# Substitutions in a nanobody designed against an RHS repeat protein

The target is an RHS repeat protein from Betaproteobacteria, or possibly one domain of it: MTTHAPATLRHFVTYTGVSLPLRLTTPLEASDLQNRITFYRAYYNAQDQLTDVEKVVYGEIESSHHYLYHANGTLQQARIVVVADEETTLMTFAEDGTLLSTETIA

The starting binder is a nanobody (VHH) of 117 residues: EVQLVESGGGLVQPGGSLTLSCAASGFTVRFTYMAWYRQAPGKKRELVAYIDILGKTKYMKSVKGRFTISRDNAKNSVYLQMNSLRAEDTAVYYCAAKNLPDFIRYWGQGTLVTVSS

A model of the two together, with the target as the first chain:
């Protein structure tokens, strides 16, 4: 997350499927977080598009996704960081949803 | 649930060939970043080759032209063809996978390749 404007922040138990952006499910209230080991923290922009997702485990970020969108609202880029692996995966997509490229950066 | 099982390792003379196999279960290899790593005694585990979700391959410099990674979606398997083997290729070889959407890395158990006369 490169810029943190006053965006909508939501929390979820998990996600479903294999798609990007993540299809987050089972919403949580802030009061539900104190006793949970694992949850997802999600940030949305003014267009209600998911821009950042953090997987939180024992209070630490285990992985994160950052998403950029084409003007038509479809996913343009996903940047995925898995902290333990010290690797970043960058994926780019065409306006029609076709995956154009992947790259792993250490 | 996710399993990667390597096979095909063994003892081979310099200049020889081996084919390593990695059978995957719990996910499909078609939409998965698949890689081979190796670790020689006293060294860090190093990336040998990968095949990405789009089928693009890359190789470490010392094996390029000698090793070939491939994917067989029908058998849900990944292979490493190793030709012109040298003593420095001696290592335990590991299959690894990173799956959509969270890209968590999974490892196989390893298979030993020994290149010695």
């Amino acid at each position: 997350m490169t810029t943190h404007a006053p965006a909508t922040l939501r929390h979820f138990v998990t996600y479903t499927g294999v798609s990007l952006p993540l299809r987050l499910t089972t919403p949580l209230e802030a009061s539900d977080l104190q006793n949970r080991i694992t949850f997802y923290r999600a940030y949305y922009n003014a267009q209600d598009q998911l821009t950042d997702v953090e997987k939180v485990v024992y209070g630490e970020i285990e992985s994160s996704h950052h998403y950029l969108y084409h003007a038509n609202g479809t996913l343009q880029q996903a940047r995925i960081v898995v902290v333990a692996d010290e690797e970043t995966t960058l994926m780019t997509f065409a306006e029609d949803g076709t995956l154009l490229s992947t790259e792993t950066i250490a | 649930e996710v399993q990667l099982v390597e096979s095909g390792g063994g003892l081979v003379q310099p200049g020889g060939s081996l084919t390593l196999s990695c059978a995957a279960s719990g996910f499909t290899v078609r939409f998965t970043y698949m890689a081979w790593y190796r670790q020689a005694p006293g060294k860090k585990r190093e990336l040998v080759a990968y095949i990405d979700i789009l089928g693009k391959t890359k190789y470490m410099k010392s094996v390029k032209g000698r090793f070939t990674i491939s994917r067989d979606n029908a058998k849900n398997s990944v292979y490493l063809q190793m030709n012109s083997l040298r003593a420095e290729d001696t290592a335990v070889y590991y299959c690894a996978a990173k799956n959509l959407p969270d890209f968590i890395r999974y490892w196989g158990q390893g298979t030993l390749v020994t290149v010695s006369s």

Residues are numbered sequentially along each chain, without an antibody numbering scheme. The site combines target strands with neighbouring loops. Target Tyr15, Val18, Leu20 and Leu22 form a largely hydrophobic loop patch, Ile80, Thr89 and Met91 offer an uncharged strand surface, and Asp85 and Glu87 make an acidic edge. The binder's CDR3 faces these regions, while its CDR2 meets the target segment from Leu99 to Thr102.

Every structure and effect described here comes from computational prediction of the interface, and none is measured. Substitutions always refer to the binder, and each variant is made from, and compared with, the best design so far.

1. Leu54→Gly + Phe103→Ile is predicted to be deleterious. In the starting design, binder Leu54 rests against target Leu99 and Ser101, and binder Phe103 covers target Ile80, Thr89 and Met91. Both replacements offer less nonpolar surface, a plausible cause, although the variant cannot be placed reliably on the target. The starting design is retained.

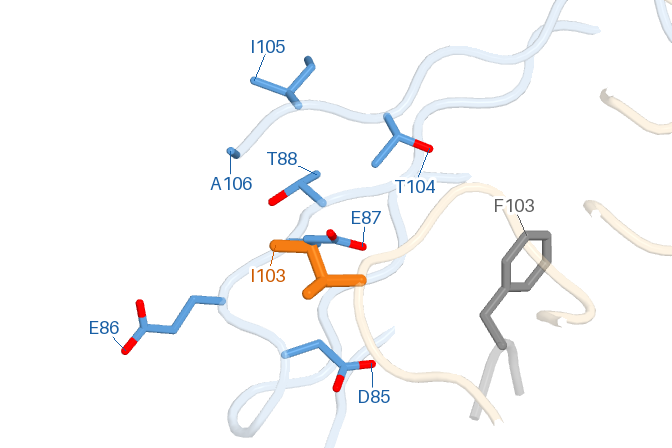
Phe103→Ile overlaid on the earlier design's pose, with the old side chain gray, the new one orange and target residues, including Asp85, Glu87 and Thr104, blue. In every panel, a dashed line is a polar contact in that particular model; some don't hold up in repeat predictions, and the text doesn't count them.

2. With Phe103→Leu + Arg105→Ser, predicted affinity is higher. Leucine keeps the packing against target Ile80 and Thr89 but gives up Met91, while serine replaces a salt bridge to target Glu87 with a hydrogen bond to Asp85. Binder Tyr33 and Tyr37 gain hydrogen bonds to target Thr104 and Glu87, respectively, as binder Leu54 and Lys56 lose their contacts with target Ser101 and Thr102. The benefit may reflect this broader resettling and cannot be assigned to either substitution. Both are carried forward.

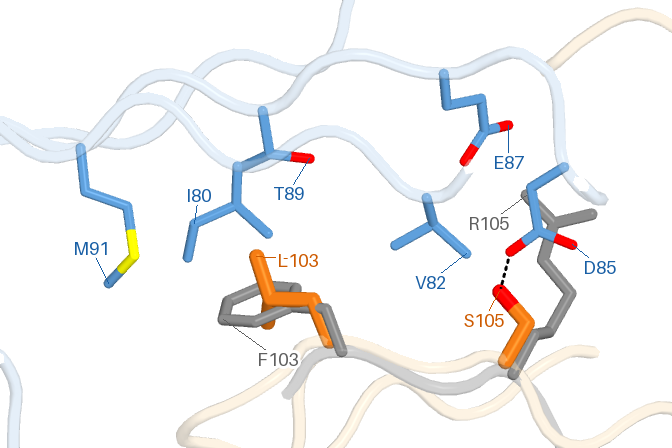
Phe103→Leu + Arg105→Ser, with target Ile80, Asp85, Glu87, Thr89 and Met91.

3. Phe31→Leu + Ser105→Arg is predicted to be beneficial. Binder Phe31 has no persistent target contact, and leucine only grazes target Val18. The restored arginine exchanges serine's hydrogen bond for salt bridges to target Asp85 and Glu87, though binder Lys98 loses its own bridge to Asp85. Binder Leu54 also regains target Ser101. A long cationic side chain suits the acidic edge, but its contribution is not isolated. This becomes the best design so far.

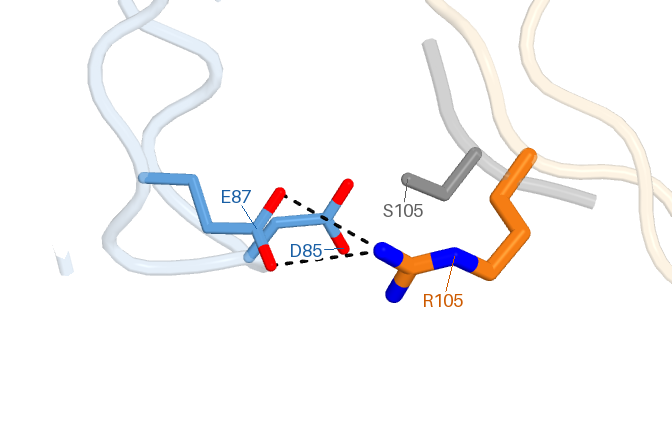
Ser105→Arg beside target Asp85 and Glu87.

4. Leu100→Tyr + Pro101→Gln gives much lower predicted affinity and is not kept. Beforehand, binder Leu100 lies against target Met91, and binder Pro101 nestles among target Tyr15, Val18, Leu20 and Leu22. No dependable model of the new complex emerges. A bulky phenol and a flexible polar amide probably fit this hydrophobic patch poorly.

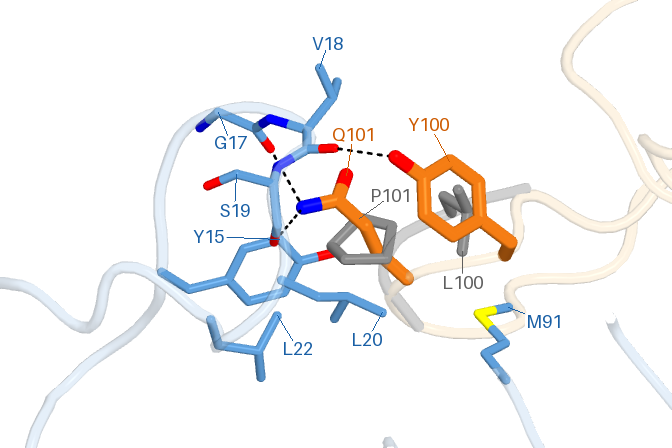
Leu100→Tyr + Pro101→Gln, with target Tyr15, Val18, Leu20, Leu22 and Met91.

5. For Tyr33→Phe + Leu100→Met, predicted affinity is higher. In CDR1, Tyr33 makes only marginal contact with target Thr104, whereas phenylalanine sits against target Thr89 and Thr102. In CDR3, methionine retains target Met91 and also reaches Leu20. Removing the hydroxyl may let the ring settle on the strands, and the longer, flexible methionine may follow the nonpolar surface more closely. The two substitutions are adopted together, their separate contributions unknown.

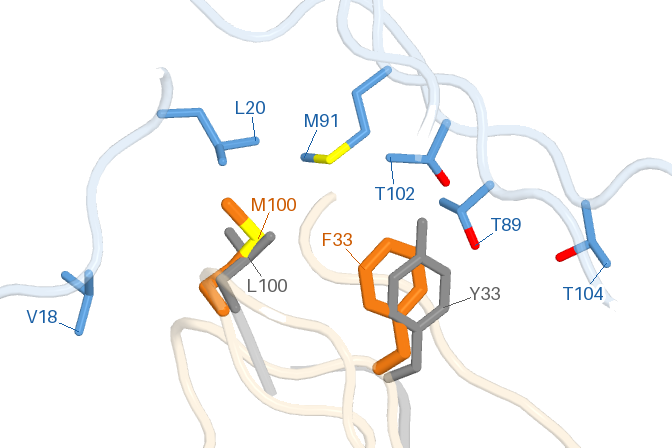
Tyr33→Phe + Leu100→Met, with target Leu20, Thr89, Met91, Thr102 and Thr104.

6. Asp102→Thr + Arg105→Ala is predicted to be strongly deleterious. Binder Asp102 touches target Tyr15 and hydrogen-bonds to it, while binder Arg105 pairs with target Asp85 and Glu87. Threonine lacks the carboxylate and alanine cannot form a salt bridge, so CDR3 presumably loses polar anchoring in both regions. The variant's position on the target is uncertain, and it is set aside.

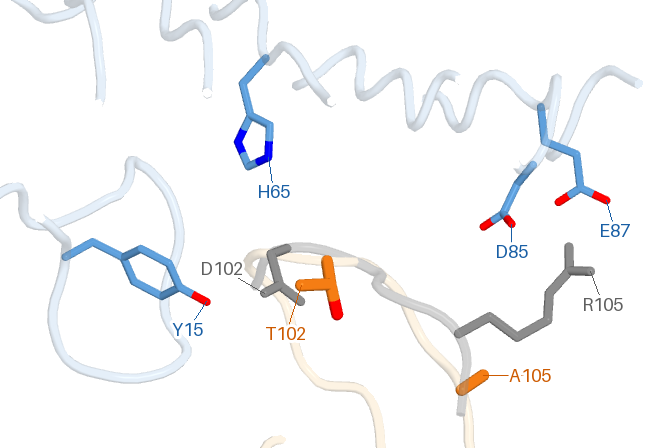
Asp102→Thr + Arg105→Ala, with target Tyr15, His65, Asp85 and Glu87.

7. Asp52→Leu + Lys98→Phe lowers predicted affinity sharply. In the best design so far, binder Asp52 hydrogen-bonds to target Thr102 and binder Lys98 forms a salt bridge with target Glu87. Neither hydrophobic replacement can reproduce those interactions. That is a likely explanation, although the new contacts cannot be established. Neither substitution is retained.

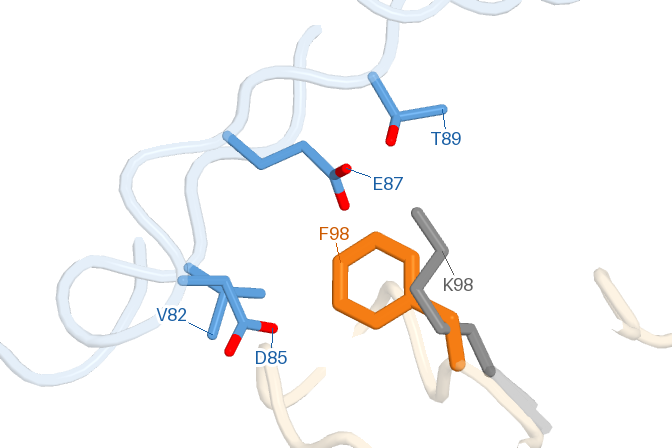
Lys98→Phe overlaid on the earlier design's pose, with target Val82, Asp85, Glu87 and Thr89.

8. With Phe33→Glu + Leu103→Gly, predicted affinity is far lower. The original side chains both meet target Thr89, with binder Phe33 extending to target Thr102 and binder Leu103 to target Ile80. Glutamate brings a charge where an aromatic ring lay, and glycine removes a side chain altogether. Packing over the strands probably suffers, though no credible arrangement is obtained. The pair is discarded.

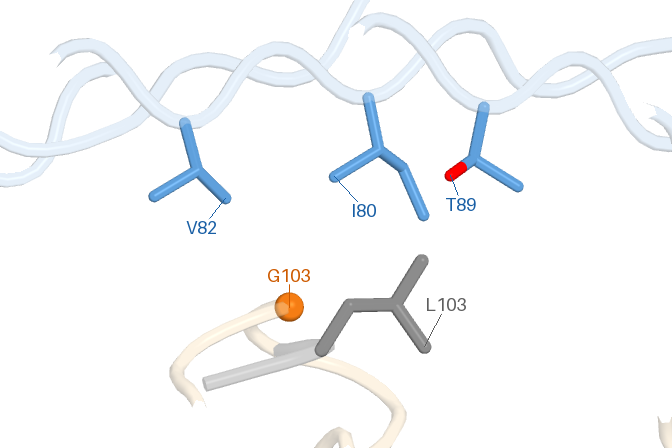
Leu103→Gly near target Ile80, Val82 and Thr89.

9. Pro101→Val, on its own, is predicted to be strongly deleterious. Valine still meets target Tyr15, Val18 and Leu20, and adds contact with Ser19 and a backbone hydrogen bond to His65. It loses target Leu22, however, and binder Leu103 parts from target Thr89. New contacts from binder Ile53 and Leu54 to target Thr102 do not compensate. Proline's ring may both fit the patch and hold CDR3 in a suitable shape, and it stays in the design.

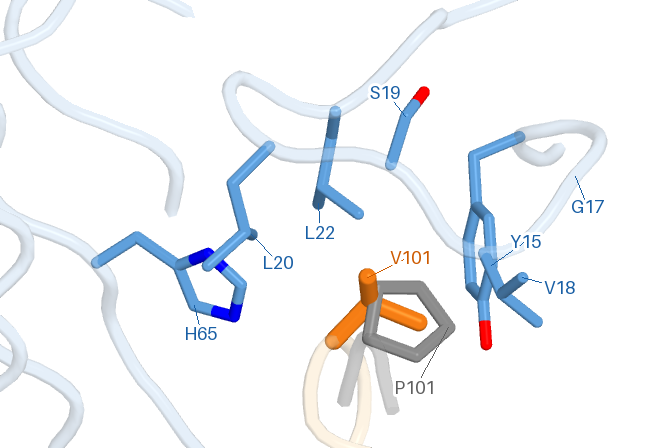
Pro101→Val among target Tyr15, Val18, Ser19, Leu20, Leu22 and His65.

10. Thr32→Ser raises predicted affinity and is carried forward. Neither residue at this CDR1 position makes a lasting contact with the target, so the contacts do not explain the result. Removing threonine's methyl group could ease the local loop conformation between binder Leu31 and Phe33, but this is conjecture.

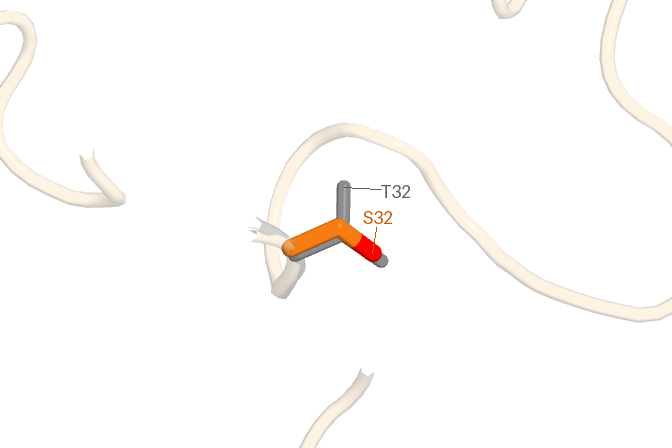
Thr32→Ser, with no target residue close enough to be drawn.

11. For Phe33→Asn + Pro101→Trp, predicted affinity is much lower. Asparagine is a small, polar replacement for the ring that covers target Thr89 and Thr102. Tryptophan is far larger than the proline lodged among target Tyr15, Val18, Leu20 and Leu22, and lacks its backbone constraint. Lost packing and crowding are both plausible, but the modelled complex is too uncertain to distinguish them. The best design so far stands.

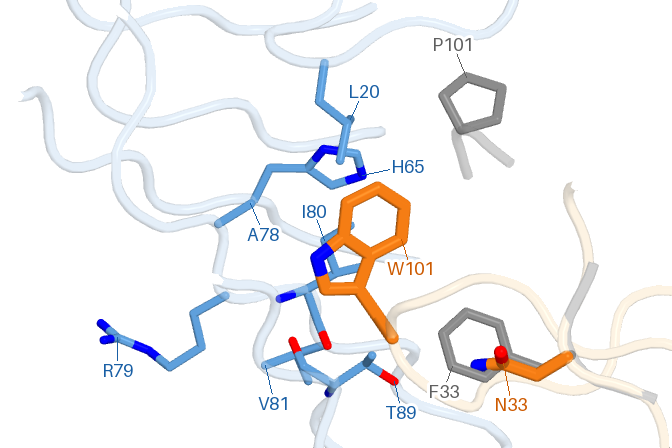
Phe33→Asn + Pro101→Trp overlaid on the earlier design's pose, with target Leu20, His65, Ile80 and Thr89.

12. Pro101→Trp + Arg105→Tyr is predicted to be highly deleterious and is not adopted. Besides removing proline from the hydrophobic patch, it replaces an arginine that leans on target Asp85 and forms a salt bridge with Glu87. Tyrosine has no charge to offer them. The binding geometry is unresolved, and although tryptophan is shared with the preceding variant, neither tests it alone.

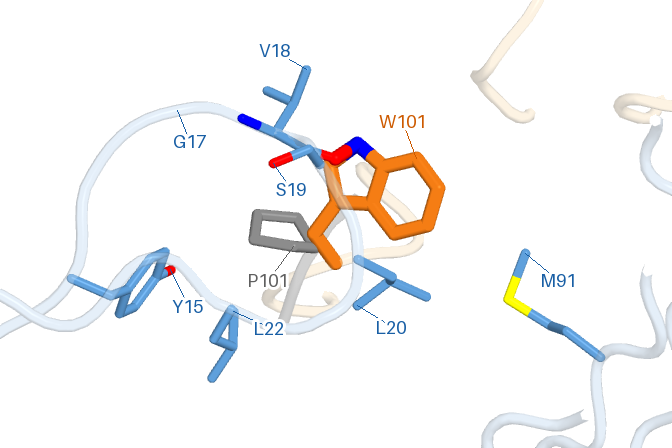
Pro101→Trp, with target Tyr15, Val18, Leu20, Leu22 and Met91.

13. Leu54→Phe + Arg105→Asn leaves predicted affinity far lower. Binder Leu54 fits against target Leu99 and Ser101, where a rigid aromatic ring may be harder to accommodate. Asparagine is shorter than arginine and neutral, so it cannot maintain the salt bridge to target Glu87. These remain inferences, since the variant has no trustworthy placement, and both original residues stay.

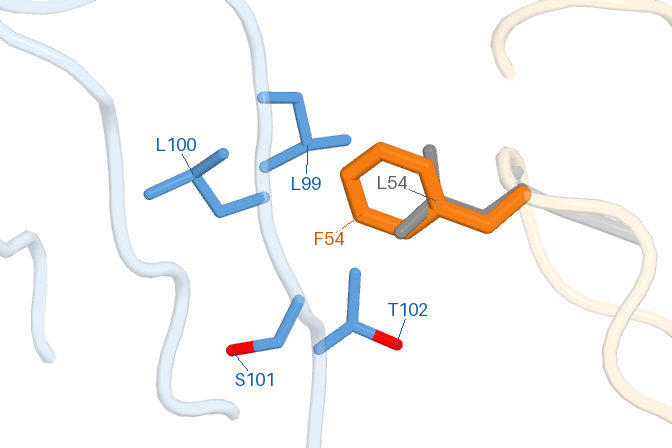
Leu54→Phe overlaid on the earlier design's pose, with target Leu99, Leu100, Ser101 and Thr102.

14. The single substitution Leu103→Tyr is predicted to be strongly deleterious. Tyrosine contacts target Ile80 and Thr89, just as leucine does, and binder Ile53 gains contact with target Thr102, so the contacts alone do not account for the loss. The larger ring may fit less comfortably, or its hydroxyl may be shielded from water without finding a partner. Leucine is kept.

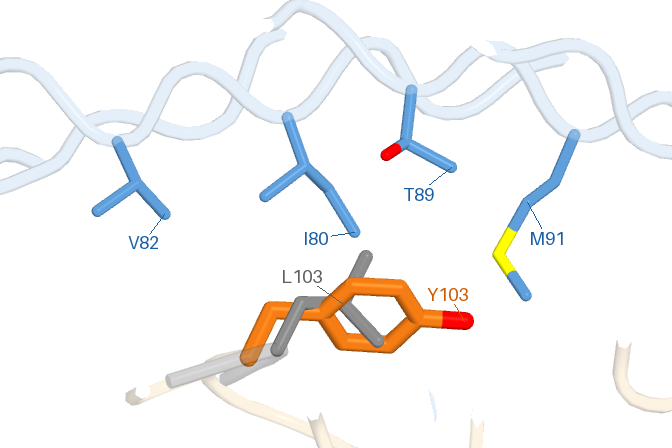
Leu103→Tyr beside target Ile80, Val82, Thr89 and Met91.

15. With Asp52→Glu + Leu54→Gly, predicted affinity is much lower. Glutamate preserves the hydrogen bond to target Thr102, but glycine gives up leucine's packing against target Leu99 and Ser101. Binder Lys56 also loses its hydrogen bond to the backbone of target Thr102. CDR2 appears to sit less securely, whether through the missing leucine, the longer acid or both. The variant is set aside.

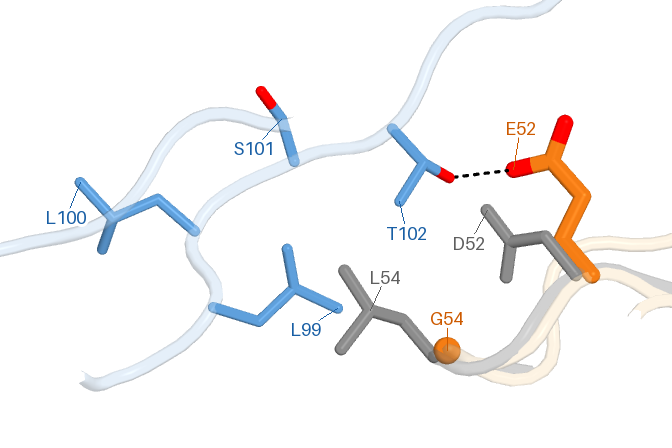
Asp52→Glu + Leu54→Gly, with target Leu99, Leu100, Ser101 and Thr102.

16. Tyr50→Asn + Arg105→Phe is predicted to be deleterious. Binder Tyr50, in CDR2, only brushes target Thr104, and asparagine has no sustained contact. Phenylalanine still lies against target Asp85 but forfeits the salt bridge to Glu87. The missing charge is a reasonable explanation, although an effect of removing the tyrosine cannot be excluded. Neither substitution goes forward.

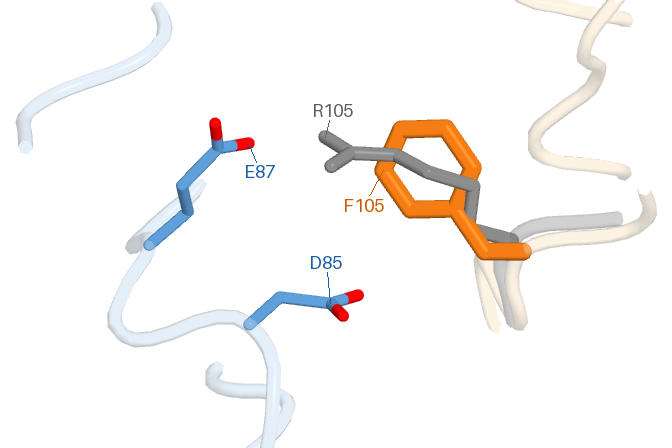
Arg105→Phe near target Asp85 and Glu87.

17. Pro101→Leu + Leu103→Val gives far lower predicted affinity and is not retained. The original residues engage the target's loop patch and its Ile80 and Thr89, respectively, whereas the variant cannot be positioned with confidence. Both replacements are hydrophobic, which suggests that shape matters as well: leucine lacks proline's closed ring, and valine has a shorter reach than leucine.

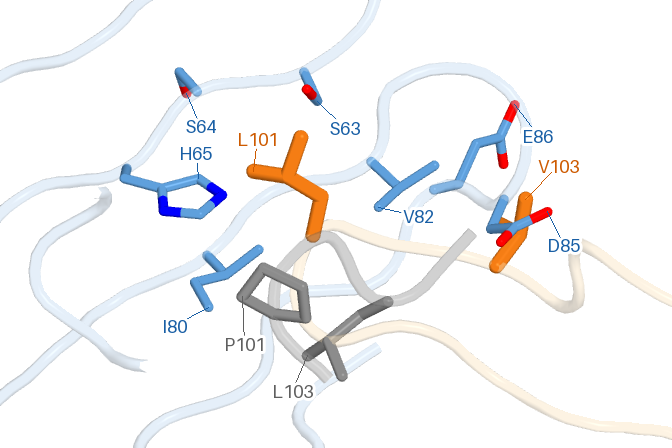
Pro101→Leu + Leu103→Val overlaid on the earlier design's pose, with target His65, Ile80, Val82 and Asp85.

18. Asp52→Met + Pro101→Arg is predicted to be strongly deleterious. Methionine removes the carboxylate that hydrogen-bonds to target Thr102. Arginine puts a long, charged side chain where proline meets target Tyr15, Val18, Leu20 and Leu22. Each seems mismatched to its surroundings, though no reliable complex is available to show this. The best design so far is unchanged.

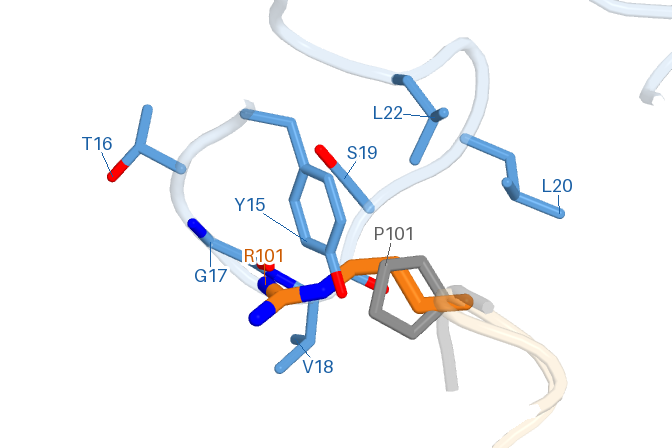
Pro101→Arg overlaid on the earlier design's pose, with target Tyr15, Val18, Leu20 and Leu22.

The best design overall is variant 10: EVQLVESGGGLVQPGGSLTLSCAASGFTVRLSFMAWYRQAPGKKRELVAYIDILGKTKYMKSVKGRFTISRDNAKNSVYLQMNSLRAEDTAVYYCAAKNMPDLIRYWGQGTLVTVSS

It differs from the start by Phe31→Leu + Thr32→Ser + Tyr33→Phe + Leu100→Met + Phe103→Leu. Its predicted affinity is much higher than that of the starting design, and its interface is modelled with confidence.

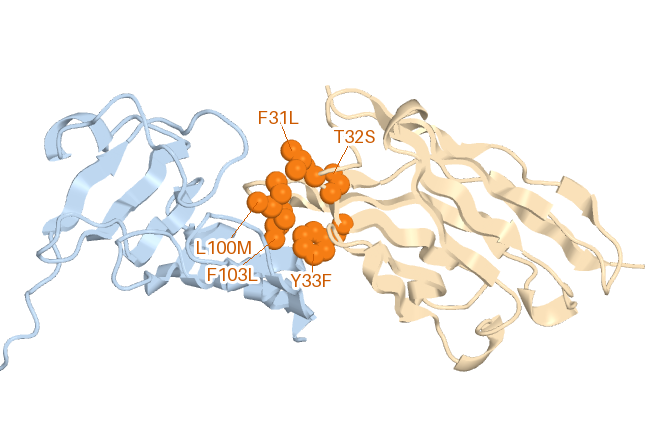
The whole final complex, with the target pale blue, the binder pale orange and the side chains that differ from the start as orange spheres.

Against this target, the predictions favor a closely fitted hydrophobic CDR3 supported by polar anchors. The clearest preferences, each tested by a single substitution, are proline over valine at binder position 101, facing target Tyr15, Val18, Leu20 and Leu22, and leucine over tyrosine at position 103, facing target Ile80 and Thr89. Binder Met100, on target Leu20 and Met91, and binder Phe33, on target Thr89 and Thr102, are favored as a pair. Binder Leu31 adds contact with target Val18, and serine is preferred to threonine at position 32, apparently indirectly.

The evidence for the surrounding positions comes from paired substitutions. It favors positive charges at binder positions 98 and 105 for the acidic edge around target Glu87, aspartates at binder positions 52 and 102 for hydrogen bonds to target Thr102 and Tyr15, and leucine at binder position 54 against target Leu99 and Ser101. The predictions generally disfavor replacing the CDR3 proline, cutting packing residues down to glycine, placing bulky or polar groups on the hydrophobic surfaces, and exchanging charged anchors for nonpolar side chains.